# Designing a minibinder against an archease domain

The binder covers an exposed strand edge and the neighbouring sheet face of an archease domain-containing protein from Candidatus Altarchaeales. Every structure and binding outcome described here is computed, not measured.

Target sequence: MEKFKFIDHISDLQFVAYGKTLNELFENCACAMFEGMMSEINVEEKFECSGNLISENLTDLLHDFLNELLFIFETEHRVFKKFIVDIKKNGNYNLNFIAAGDKSENYIVDVGIKGITYHGLSVEKKEIRGENFWEANVLCDI

Starting binder, 63 residues: QLLGFPVGEVELDPDPKRPAPYELYYTSRDRFIAAGIDPEEADRRAFQIAVALFREIAREQAQ

Here is the predicted structure of the unmutated complex.
Amino acid sequence: MEKFKFIDHISDLQFVAYGKTLNELFENCACAMFEGMMSEINVEEKFECSGNLISENLTDLLHDFLNELLFIFETEHRVFKKFIVDIKKNGNYNLNFIAAGDKSENYIVDVGIKGITYHGLSVEKKEIRGENFWEANVLCDI
Amino acid sequence: QLLGFPVGEVELDPDPKRPAPYELYYTSRDRFIAAGIDPEEADRRAFQIAVALFREIAREQAQ
């Protein structure tokens, strides 16, 4: 199963991501977002960041997760290549992550993302031939 | 919504003596699976180990 694919879009950066688990789906969304911003993706792993997020539903959780990574990119000047996500539901969804990457100054960022929109944002569980998987559609405002 | 615990950053040592937290996660998970541990449990254990290493490096860098 492919991790994600970019969708032709007139004025924004859009992708659809897939995962066998919610953790993998969120990891693949984060990968897609950074790969969408950069033509070159040979990002070294010189730094790691860790964080935690809580949301009432999966679409808010994904929106907040991706926007938190953008906030770190903008304020700490880091780009990321690899992600580990751990999501648990206990009333709310609780997301913990570790992200690995490098200083953004070492790379060319071709596309500036202003934020993740709620327009068309979805997180859905799907089934094909008895196998369950997760799918997300994400539109980045550029 | 980042209120669960502090967001942290660590600089990784290029010396191969100690794996980075991300590397430790994958090697630990793979070892657990190879030992016959259920993949979901292997993932959970590996993540806990990786986070523990991240926190140790963060404490070292805060000194």

The binder's G8, V10 and L12 form backbone hydrogen bonds with the target's S50, E48 and K46, respectively, while two binder helices lie over the sheet near target I84 and I98. Each variant is compared with the parent sequence, the best design at that point.

## The strand end and the helices

L12R/Y22R is predicted to bind far worse than the parent sequence. In the parent, binder L12 rests against target K46, F47 and E48, and binder Y22 against target K82, F83 and I84. Charged groups may suit these packing roles poorly, but the variant has no reliable pose to show it.

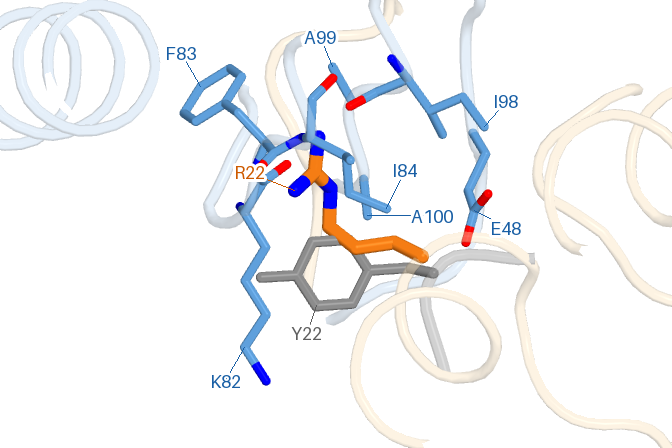
Y22R overlaid on the parent's pose near target E48, K82 and I84, with the old side chain gray, the new one orange and target residues blue. The close-ups each come from a single predicted structure, whose polar contacts are dashed; the text follows the consensus of the predictions, so the two can differ.

The computed verdict on L12M/A20V is greatly reduced binding. Methionine keeps binder position 12 hydrophobic but makes it more flexible, and valine enlarges a residue that only grazes target E48. The binding mode becomes uncertain, and neither swap can be singled out.

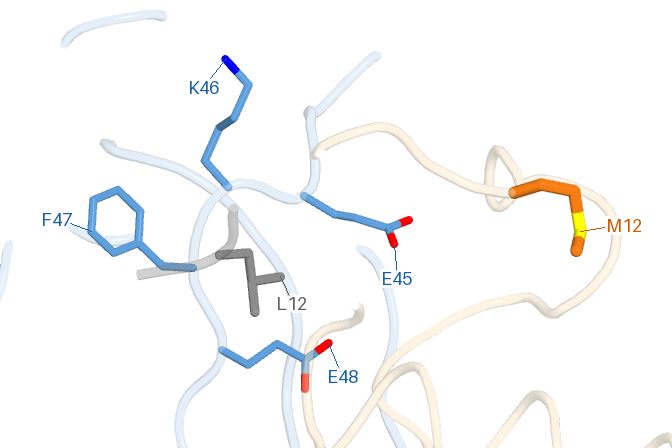
L12M overlaid on the parent's pose beside target K46, F47 and E48.

P21A/F47M is a large predicted loss for binding. Binder P21 normally touches target E48, and binder F47 spans target I84, D86, N96 and I98. Giving up two rigid rings may weaken that fit, although no dependable pose emerges.

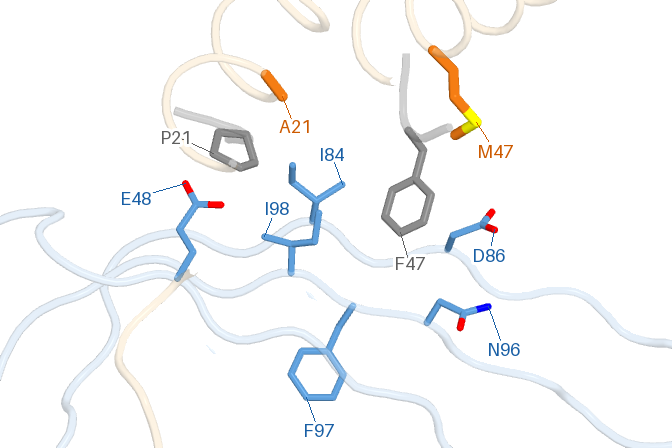
P21A and F47M overlaid on the parent's pose near target E48, I84, D86 and I98.

Y25I/V51Y is a predicted regression from the parent. It removes a binder ring from target I84 and adds one at position 51, where valine scarcely reaches target I98. The placement is too uncertain to reveal what either new side chain does.

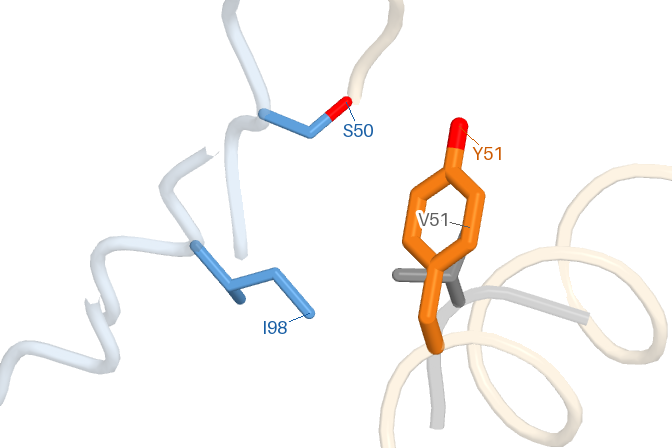
V51Y near target S50 and I98.

## The N-terminal loop and paired strand

The complex bearing L2N is likely much looser than the parent's, and it has no convincing pose. Binder L2 only brushes target L53, so its contacts do not explain why this single polar swap costs so much.

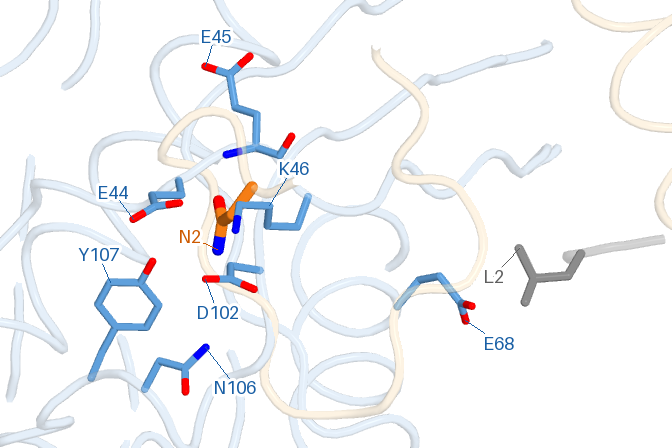
L2N overlaid on the parent's pose, with target E45, K46 and E68 among the residues drawn.

V10A/Y25Q is expected to bind far more weakly. Binder V10 pairs with target E48 through its backbone, which alanine could also do, though it favors strands less. Glutamine replaces the binder's ring on target I84 with a polar chain. Either could matter, and the pose is unresolved.

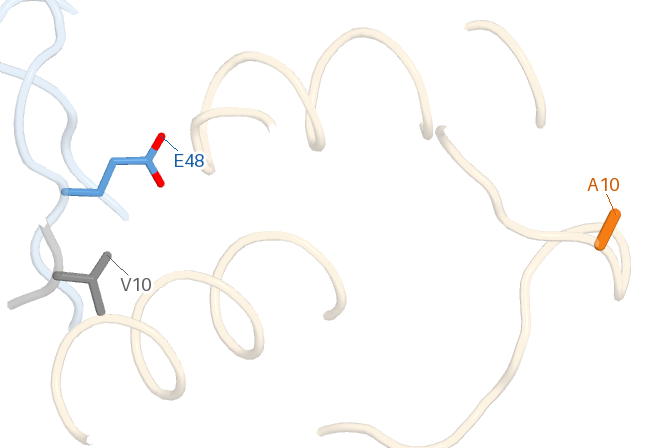
V10A overlaid on the parent's pose beside target E48.

## The helices over the sheet

For A20Q/F47L, the prediction is sharply reduced binding. Glutamine lengthens a binder residue that hardly meets target E48, while leucine may cover less of the target's I84–I98 patch than binder F47 does. No trustworthy pose separates these possibilities.

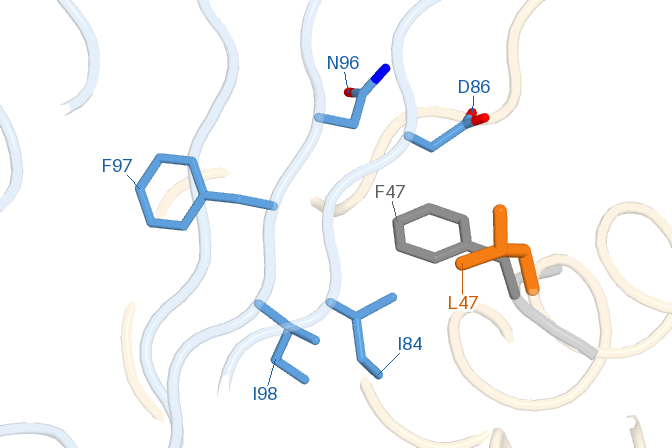
F47L near target I84, D86, N96 and I98.

V7K/Y22W is a major modelled loss. Lysine adds charge where binder V7 lightly touches target S50, G51 and E68, and tryptophan enlarges the ring against target K82, F83 and I84. Crowding is plausible, but the binder's position is unsettled.

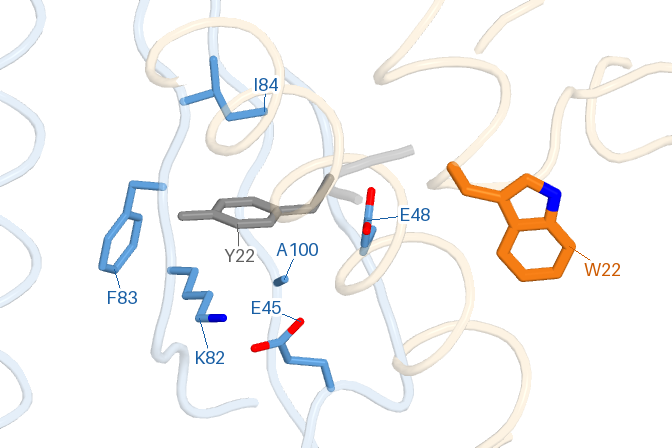
Y22W overlaid on the parent's pose near target K82, F83 and I84.

Y22I is a large predicted improvement and becomes the parent sequence. Binder I22 keeps the hydrogen bond to the target's E48 and the packing on K82 and I84. It gives up target F83 but now packs against E48, I98, A99 and A100. The binder's Y26, F47 and F54 also gain contacts with target I84, V85 and I98, respectively. A compact hydrophobic side chain apparently lets both helices settle onto the sheet.

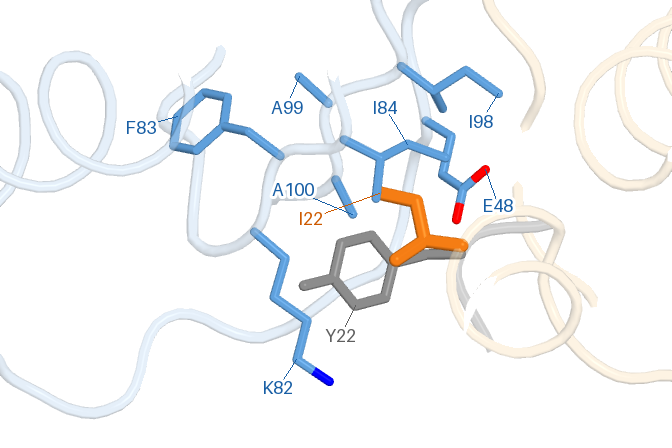
Y22I among target E48, K82, I84, I98, A99 and A100.

## The loops flanking the strand

The complex with V7R/Y25F is likely tighter, and both swaps are carried forward. In the current parent, binder V7 touches target C49, S50 and I72. Arginine retains I72 and adds a salt bridge to target E76, while binder F25 stays on target I84 without the hydroxyl. Binder F5 trades packing on target N52 for S50, N96 and I98. The charge pairing looks helpful, but its share is not isolated.

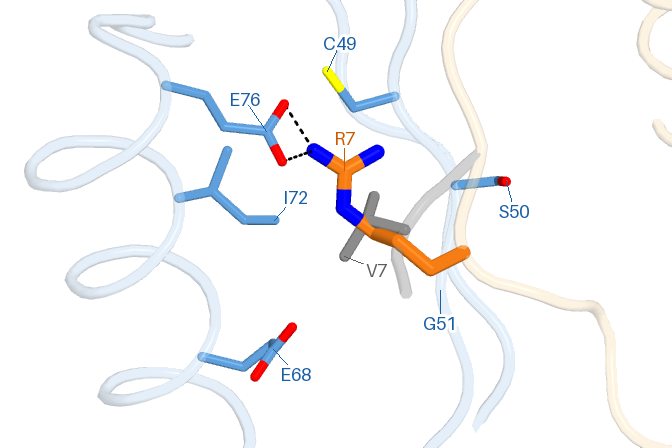
V7R near target C49, S50, I72 and E76.

L12I/A20V is predicted to bind much worse than the new parent. Neither new binder residue holds a steady target contact, so the backbone bond to target K46 and the packing around it disappear. Both side chains branch close to the backbone, which may distort this loop.

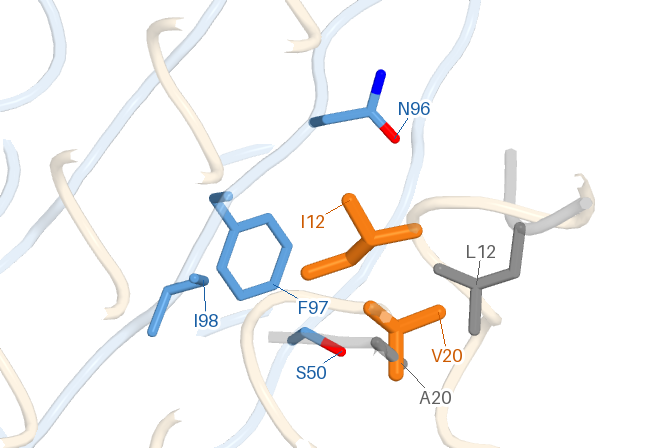
L12I and A20V, with the old binder overlaid on the new pose and target S50, N96, F97 and I98 drawn.

The computed verdict on L12R/V51W is much weaker binding. Binder R12 keeps its backbone bond and packing with target K46 but loses target F47 and E48. Binder W51 reaches target S50, while binder F5 leaves S50 and I98, suggesting that the bulky ring displaces it.

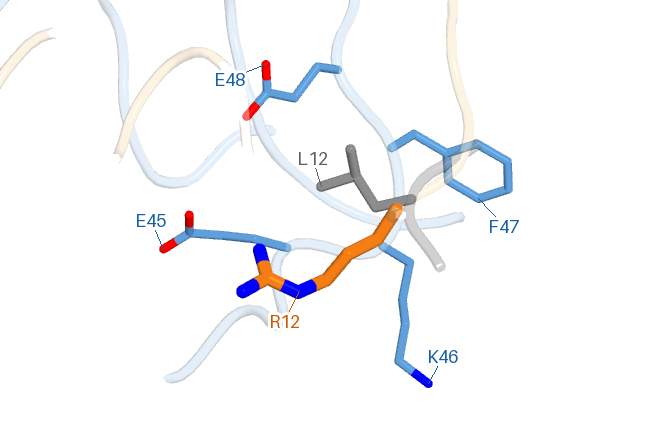
L12R beside target K46, F47 and E48.

R7S/E11W is a predicted loss for binding. Binder S7 gains a backbone bond with target S50 but gives up I72 and the E76 salt bridge. Binder W11 extends from target F47 to K46, R78 and K103, and binder P6 picks up target I72, yet binder F5 loses its packing on the sheet. The added contacts apparently do not repay those lost.

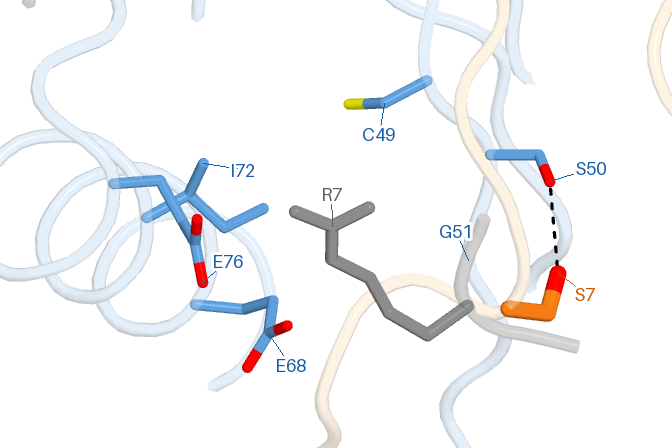
R7S near target S50, I72 and E76.

F5W/P21D is a steep predicted regression, with no reliable pose. Tryptophan may be too large for the place binder F5 occupies against target S50, N96 and I98. Aspartate at binder position 21 would also put a negative charge beside target E48.

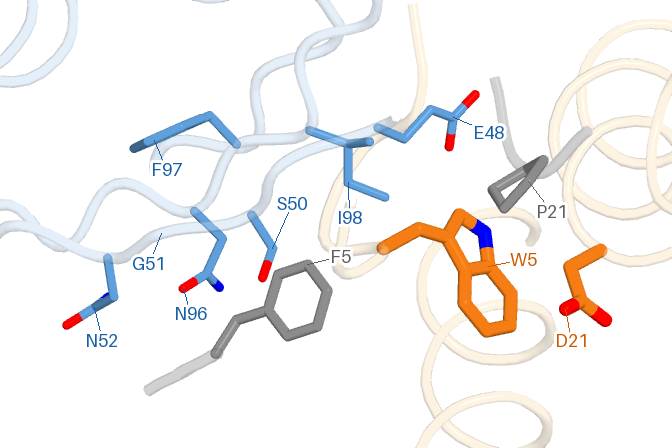
F5W and P21D overlaid on the parent's pose near target E48, S50, N96 and I98.

## The margins of the interface

The complex bearing P6G/R44S is likely tighter, so this variant becomes the parent. Binder G6 keeps proline's hydrogen bond to target S50 and allows more backbone freedom. Binder R44 sits against the like-charged target K88, whereas serine hydrogen-bonds to it. Relieving repulsion is a plausible cause, though the swaps are not tested separately.

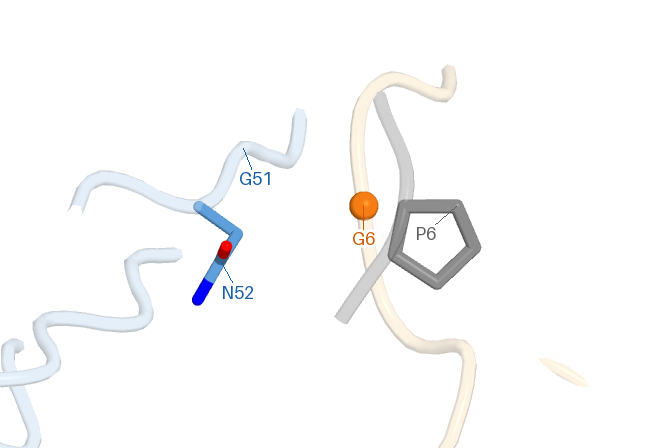
P6G near target G51 and N52.

P21R/F25Y is expected to bind far worse, and its pose is uncertain. Arginine replaces the binder's proline against target E48, and tyrosine restores a hydroxyl near target I84. Earlier parents accommodate Y25, so suspicion falls on P21R, despite its seemingly complementary charge.

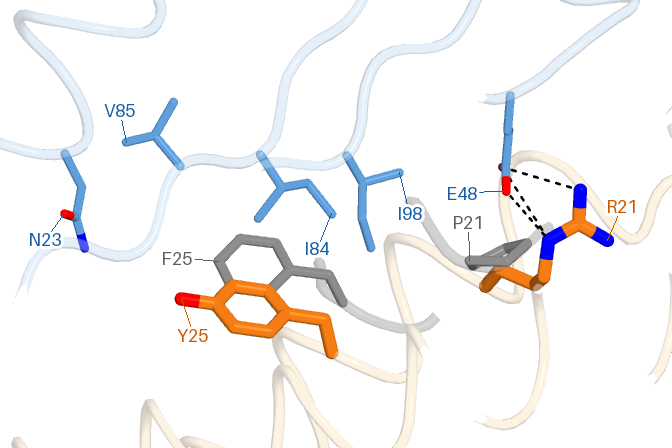
P21R and F25Y near target E48, I84, V85 and I98.

The computed verdict on S44T is essentially unchanged binding, and the parent keeps serine. Binder T44 preserves the hydrogen bond to target K88 and adds packing against it, which suggests that either small hydroxyl side chain serves.

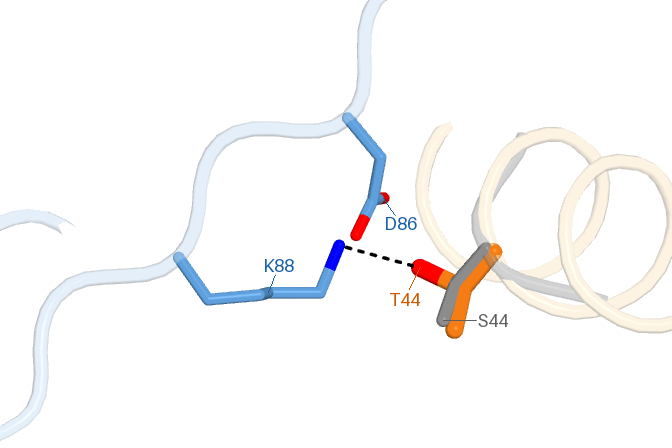
S44T beside target D86 and K88.

## What the target asks of a binder

The best design carries P6G/V7R/Y22I/Y25F/R44S. It has a confidently modelled interface and is predicted to bind far better than the start.

Final binder: QLLGFGRGEVELDPDPKRPAPIELFYTSRDRFIAAGIDPEEADSRAFQIAVALFREIAREQAQ

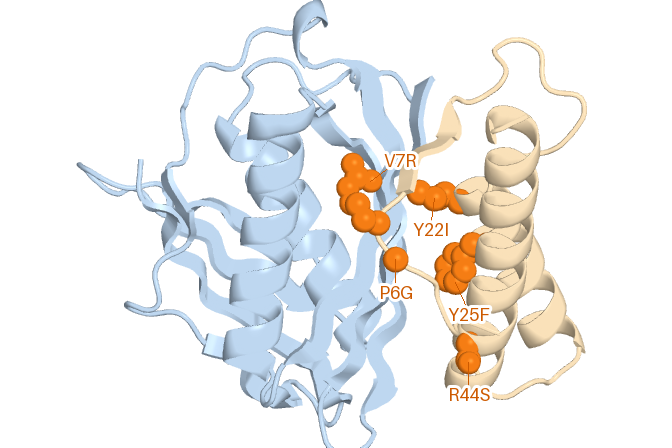
The final complex, with the target pale blue, the binder pale orange and side chains that differ from the start as orange spheres.

The predictions favor a binder whose positions 8, 10 and 12 pair through the backbone with target S50, E48 and K46. On the sheet around target I84 and I98, they favor compact, hydrophobic isoleucine at binder position 22, the only gain traced to a single swap, supported by aromatic rings at 5, 25, 26, 47 and 54.

At the margins, the favored binder has R7 facing target E76, E9 facing target R78, and serine or threonine at 44 facing target K88, with glycine at 6 in the loop.

The predictions discourage positive charge beside target K88, larger rings at binder positions 5, 22 and 51, and replacing binder L2, L12, P21 or F47. Apart from L2, these cautions come from paired swaps, so they mark likely risks rather than individual causes.